The starting design is a 92-residue helical minibinder that rests its first and fourth helices against an HTH hxlR-type domain-containing protein from Lactobacillales. All structures and binding effects described here are computed by a model rather than measured.

Target sequence: MQSTDKWSCGITKTMDIFSGKWRLNLFWIIAQNEGIGFNQLKHQVPEITNIMLVRSLNTLLADGLISKKLTGSKAPFHSAYRLTNKSKELLPLLLKINDWGNHALLKP

Starting design: SPEFREEFYQDAFSEEMVSALVNSPDPSEVLRNFRQALEEVKEEASSEESREFLERLLQRLEEMEERVEEADDYSDDFLQQLLDEAYEIFPD

On binder helix 1, Glu15 lies against target Phe38 and Tyr81, forms a salt bridge with Lys68, and hydrogen-bonds to Ser79 and Tyr81. Its neighbour Glu16 meets the target loop at Pro76 and Phe77. Binder Val18 and Val22 together cover target Asn50, Ile51, Val54 and Arg55, while binder Asn23 hydrogen-bonds to target Asn58. From helix 4, Asp76, Gln80 and Leu83 surround target Ile51, and binder Tyr87 reaches target Asn50.

The first round is S19I/E65L/Y87D. Binder Ser19 grazes target Val54, Glu65 on helix 3 has no lasting target contact, and Tyr87 hydrogen-bonds to target Asn50. When these mutations are introduced, the predicted complex is tighter, and the variant becomes the running best. Ile19 now rests on target Phe38, as does binder Val18, while Asp87 keeps the Asn50 bond and adds a salt bridge to target Lys42. Covering an aromatic ring and pairing a charge could both help, but their contributions cannot be separated here.

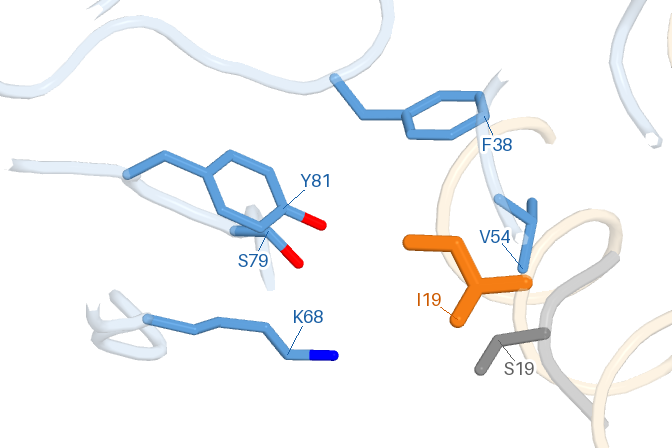
S19I is shown with target Phe38, Val54 and Tyr81, with the old side chain gray, the new one orange and target residues blue. The close-ups each come from a single predicted structure, whose polar contacts are dashed; some don't hold up in repeat predictions, and the text doesn't count them.

Next, D76E lengthens a helix 4 side chain that forms a salt bridge with target Arg55. In its presence, modelled binding appears essentially unaffected, and Asp76 stays. Glu76 retains the bridge and leans on target Ile51, which suggests that either acid can reach the arginine and that the added packing is worth little.

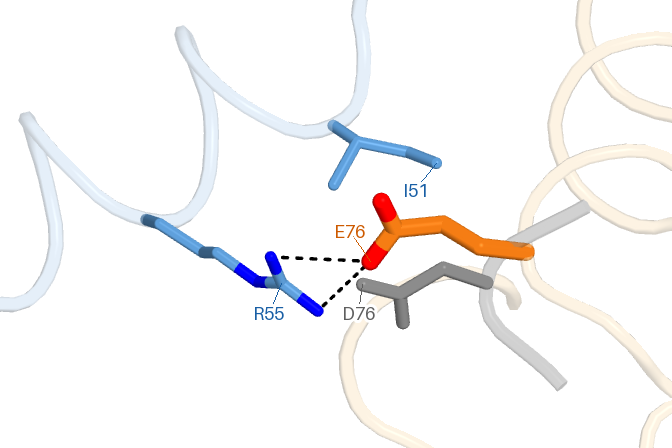
D76E is shown beside target Ile51 and Arg55.

A12L/Q80Y/D87V alters both contact helices. Binder Ala12 sits against target Pro76 and His78, Gln80 against target Ile51, and Asp87 engages target Lys42 and Asn50. What this combination produces is far weaker predicted binding, and it is dropped. The model cannot place the binder reliably, so the new contacts are unknown. Valine cannot form the aspartate's salt bridge, and the two larger side chains may crowd the interface.

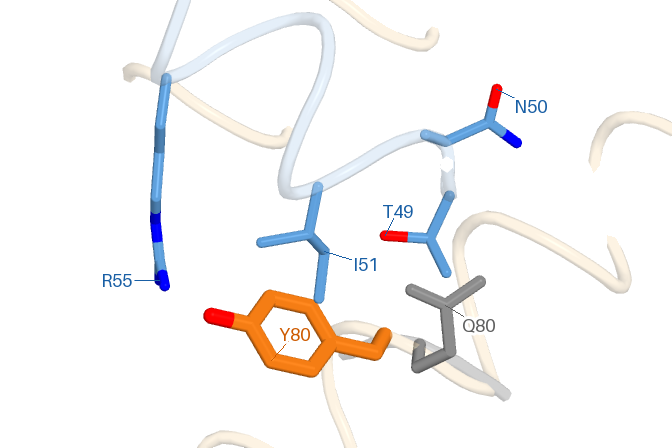
Q80Y is overlaid on the earlier design's pose, near target Thr49, Asn50, Ile51 and Arg55.

In V22F/N23R/E44D, the binder residues replaced are Val22, which touches target Ile51 and Val54, Asn23, which hydrogen-bonds to target Asn58, and Glu44 on helix 2, which has no stable target partner. With these changes, affinity is expected to decrease, so the running best stands. No dependable binding geometry emerges. Phenylalanine and arginine may be too bulky where this end of helix 1 meets the target helix.

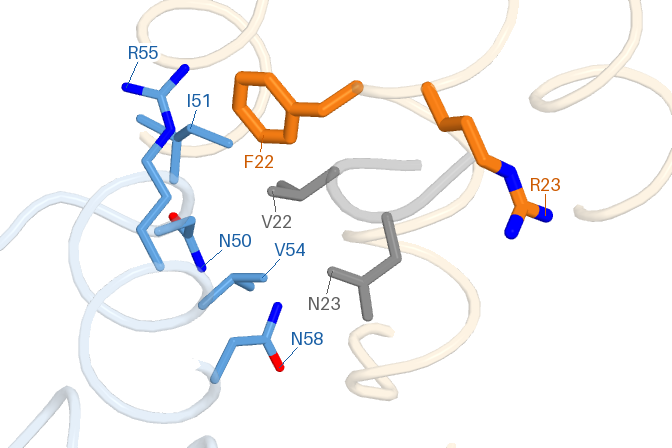
V22F and N23R appear with target Ile51, Val54, Arg55 and Asn58.

F8S removes a ring on binder helix 1 that lies against target His78. When it is introduced, the modelled complex is much tighter, and Ser8 is carried forward. A backbone hydrogen bond now links this position to His78, although binder Val22 loses its packing on target Ile51. The small side chain plausibly lets the helix settle against the target loop in a way the ring obstructed. A large hydrophobic residue can touch the target and still be a liability.

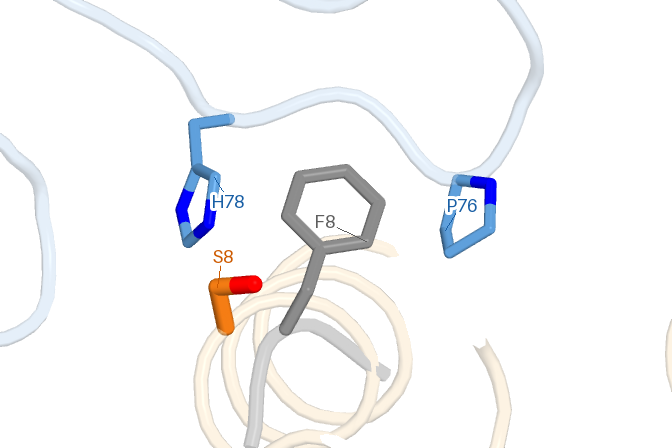
F8S is drawn next to target Pro76 and His78.

The next round is A12L/F13E/Q80L. Binder Ala12 contacts target Pro76 and His78, Phe13 shares that proline, and Gln80 lies on target Thr49 and Ile51. In the presence of these mutations, predicted binding appears greatly diminished, and none is kept. The binder's placement is too uncertain to read contacts from. Leu12 has now featured in two large losses, hinting at a cramped site, but both variants also replace Gln80, and this one puts a charge beside the proline.

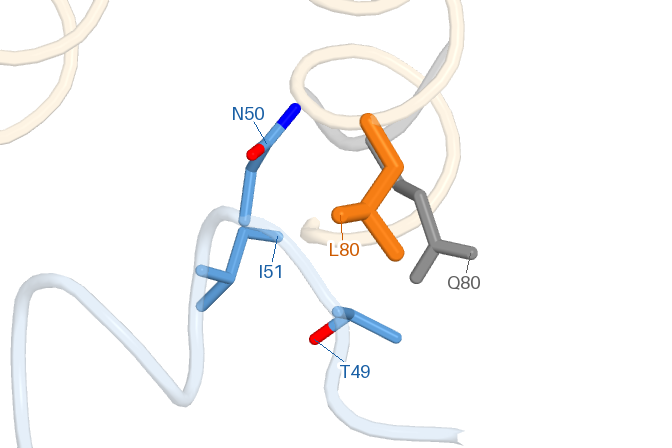
Q80L is superimposed on the earlier design's pose, with target Thr49, Asn50 and Ile51.

D11H changes binder Asp11, which only brushes target Asn39 and His78. What it produces in the model is much weaker binding, so Asp11 remains. His11 just reaches Asn39, and the backbone bond between binder Ser8 and target His78 disappears. The aspartate may help position this stretch of helix through its charge or shape, despite making so little direct contact.

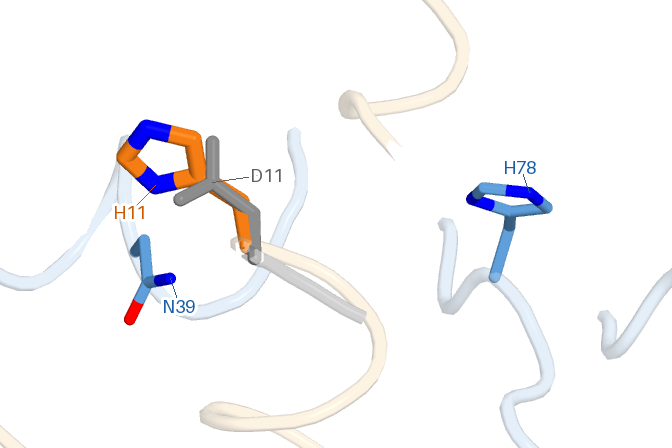
D11H is shown with target Asn39 and His78.

D87N substitutes a neutral amide for the binder carboxylate that pairs with target Lys42 and hydrogen-bonds to Asn50. With this mutation, affinity is predicted to decrease, and the running best is unchanged. Asn87 only skims target Asn39, Lys42 and Asn50. Because asparagine and aspartate are nearly the same size, the comparison points to the negative charge as the useful feature.

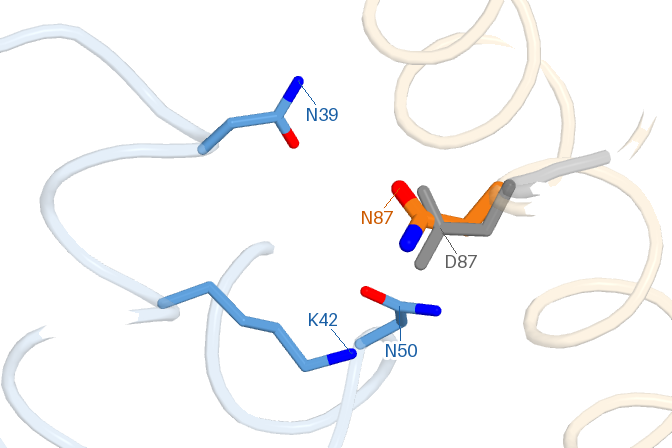
D87N appears among target Asn39, Lys42 and Asn50.

E15T/E16M/V18N reworks the middle of binder helix 1. Glu15 lies against target Phe38 and His78 and hydrogen-bonds to His78 and Ser79, Glu16 touches target Pro76, and Val18 meets target Phe38 and Asn50. When all three are introduced, the computed complex is about as tight as before, and they are not adopted. Thr15 keeps the Phe38 contact, Met16 keeps Pro76, and Asn18 hydrogen-bonds to Asn50, while binder Asp11 gains a bond to target Asn39. The new polar contacts may offset those lost with Glu15.

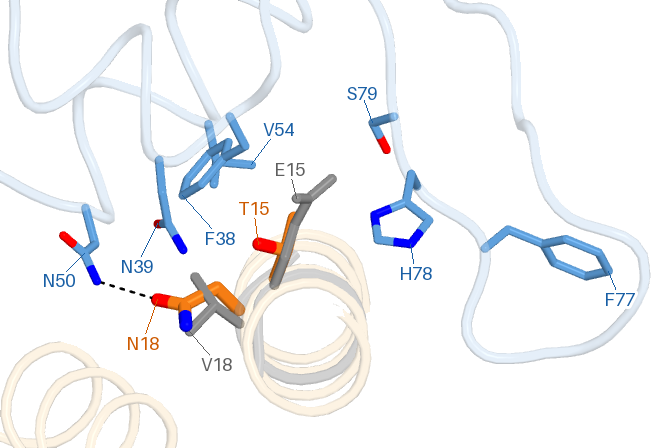
E15T and V18N are drawn with target Phe38, Asn39, Asn50, His78 and Ser79.

D87G removes the binder side chain that reaches target Lys42 and Asn50. In its presence, computed binding appears diminished, and Asp87 is retained. Gly87 makes no lasting target contact, and gains elsewhere, including a backbone bond between binder Leu83 and target Asn50, apparently fall short of compensating. As with asparagine, the missing salt bridge is the likely cost, and glycine may also loosen the helix.

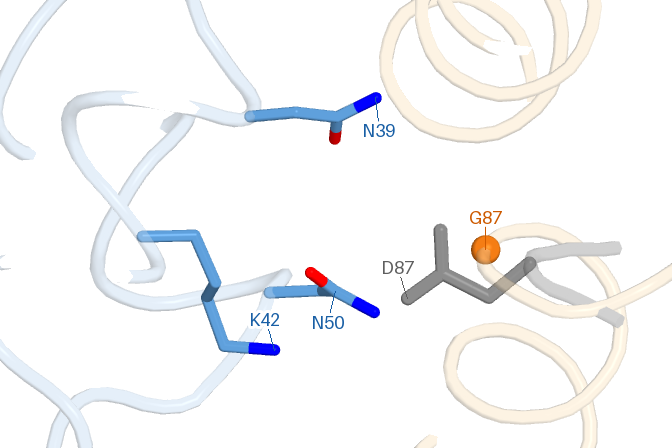
D87G is shown near target Asn39, Lys42 and Asn50.

Y9K/E15N/L83Q follows. Binder Tyr9 rests on target Pro76, Glu15 engages target Phe38, His78 and Ser79, and Leu83 covers target Asn50 and Ile51. What these mutations produce is far weaker modelled binding, and they are discarded. With no trustworthy arrangement of the complex, any reason is tentative. Lysine and glutamine bring polar groups to largely nonpolar contacts, and asparagine may be too short to reproduce the glutamate's hydrogen bonds.

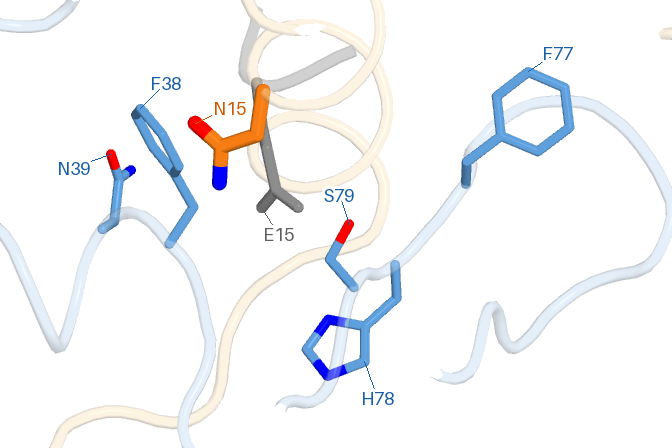
E15N appears with target Phe38, His78 and Ser79.

In F13T/V18I/N23D, the outgoing binder residues are Phe13 on target Pro76, Val18 on target Phe38 and Asn50, and Asn23, bonded to target Asn58. Affinity is expected to fall sharply with this set, so the running best holds. Ile18 and Asp23 keep their predecessors' partners, but Thr13 loses the proline, and the bond from binder Ser8 to target His78 goes too. A looser hold on the target loop is one possible cause, and the new charge at position 23 is another.

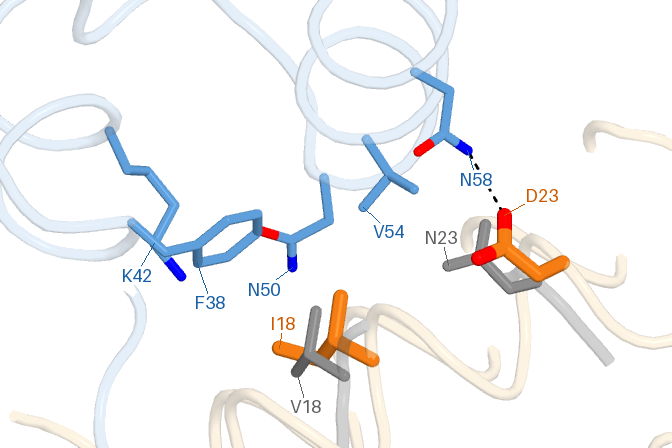
V18I and N23D are shown with target Phe38, Asn50, Val54 and Asn58.

Y9I/I19V/N23D changes binder Tyr9, Ile19 and Asn23, which meet target Pro76, Phe38 and Asn58, respectively. When it is introduced, the predicted complex is much weaker, and the variant is set aside. The model settles on no reliable placement. Smaller side chains may leave the proline and phenylalanine less well covered, and Asp23 again accompanies a large loss, though it has not been tested alone.

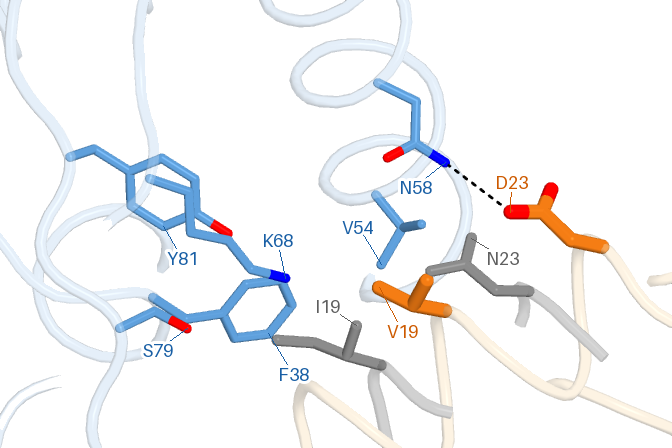
I19V and N23D are drawn beside target Phe38, Val54 and Asn58.

D11S puts a small neutral residue where binder Asp11 lightly touches target Asn39 and His78. In the presence of serine, predicted binding appears diminished, and the aspartate stays. Ser11 gains a hydrogen bond to Asn39, but binder Ser8 loses its bond to target His78, and binder Leu83 slips off target Asn50. Both replacements at position 11 remove the negative charge and disrupt the Ser8 bond, supporting an indirect role for Asp11.

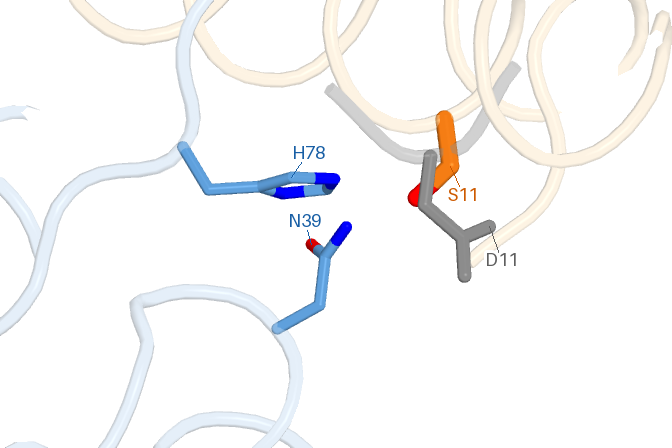
D11S appears next to target Asn39 and His78.

L83V shortens the helix 4 side chain lying over target Asn50 and Ile51. What it produces is tighter predicted binding, and Val83 joins the running best. Valine keeps both contacts, and binder Val22 regains its packing on Ile51. A more compact residue that remains hydrophobic may let the two binder helices close around the target isoleucine more comfortably.

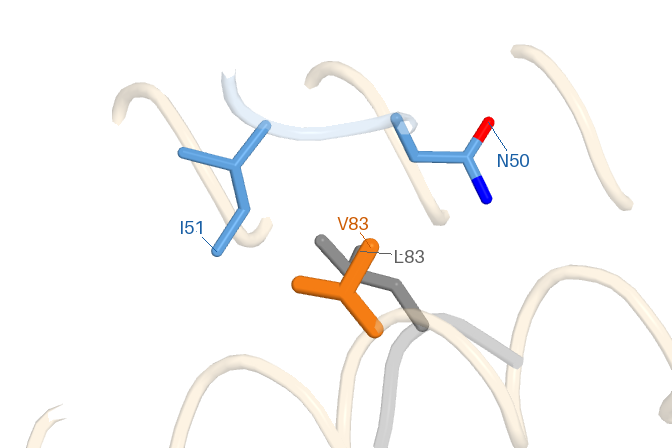
L83V is shown against target Asn50 and Ile51.

Next comes E3Y/I19F/L79I. Binder Glu3, in the N-terminal loop, forms a salt bridge with target Lys74, Ile19 touches target Phe38, and Leu79 touches target Ile51. With these mutations, affinity is predicted to drop steeply, and none is carried forward. Tyr3 has no steady partner, Phe19 contacts target Phe38 and Val54, and Ile79 stays on Ile51, while binder Glu16 loses its packing on target Phe77. The broken salt bridge or a helix displaced by the larger ring could account for the loss.

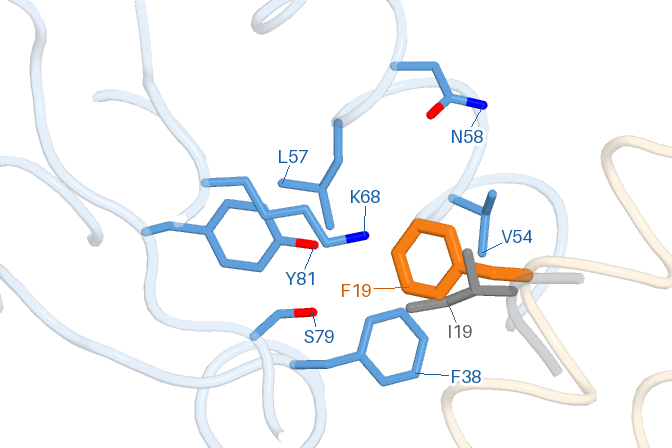
I19F is drawn among target Phe38, Val54, Leu57 and Tyr81.

Y9V/M64L/F90L replaces binder Tyr9, which lies on target Pro76, along with binder Met64 and Phe90, neither in steady contact with the target. In their presence, modelled binding appears greatly diminished, leaving the running best as it is. Val9 scarcely reaches the proline, and neither leucine engages the target. Aromatic rings stack well on proline, so losing the tyrosine is a plausible cause, although the other mutations might disturb the binder's own fold.

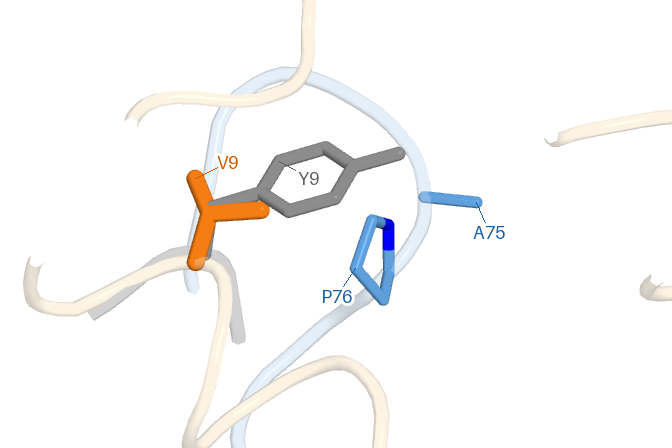
Y9V appears beside target Ala75 and Pro76.

Y9W/A12L/E16D changes binder residues facing the target loop. Tyr9 touches target Pro76, Ala12 nestles against target Pro76, Phe77 and His78, and Glu16 contacts Pro76 and Phe77, hydrogen-bonding to the latter's backbone. When these mutations are introduced, the computed complex is far weaker, and they are rejected. Trp9 keeps the proline, but Leu12 loses Phe77 and Asp16 only grazes the loop. The binder's Ser8 backbone bond and Asp87 salt bridge also vanish. Extra bulk may push the binder away while the shorter acid fails to span the gap.

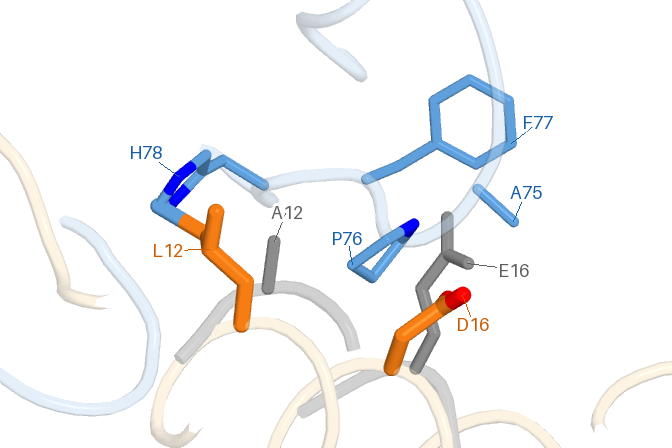
A12L and E16D are shown with target Ala75, Pro76, Phe77 and His78.

The best design overall carries F8S/S19I/E65L/L83V/Y87D and is predicted to bind far more tightly than the starting design.

Final design: SPEFREESYQDAFSEEMVIALVNSPDPSEVLRNFRQALEEVKEEASSEESREFLERLLQRLEEMLERVEEADDYSDDFLQQLVDEADEIFPD

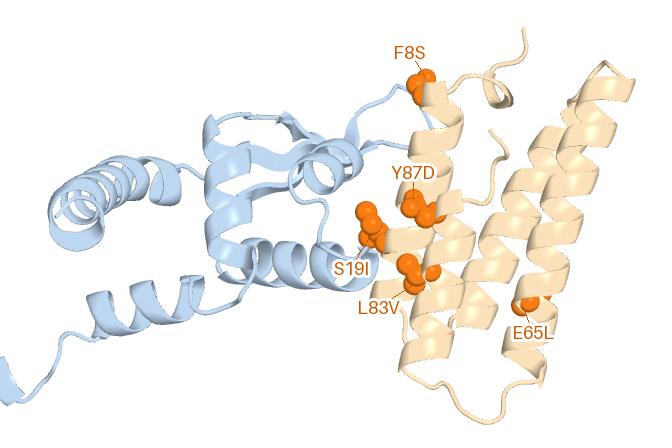
The whole final complex shows the target in pale blue and the binder in pale orange, with side chains that differ from the start as orange spheres.

Against this target, the predictions favor a first helix that fits closely along the loop from Pro76 to His78. On the binder, that means a small serine at 8 and aspartate at 11, each supported by single mutations. Combined mutations suggest, less firmly, keeping alanine at 12, aromatic rings at 9 and 13, and an acid at 3 for target Lys74. Binder Glu15, Glu16 and Val18 make central contacts but tolerate at least one joint replacement.

Over target Phe38, Ile51 and Val54, the predictions favor moderately sized hydrophobic residues, namely binder Ile19, Val22 and Val83, flanked by Asn23 and Gln80. Position 87 does best with a negative charge facing target Lys42, while either acid serves at binder position 76. The changes to avoid are removing the charge at 11 or 87 and restoring the ring at 8, and probably also adding bulk at 12, 19 or 22 or stripping away the rings that cover target Pro76.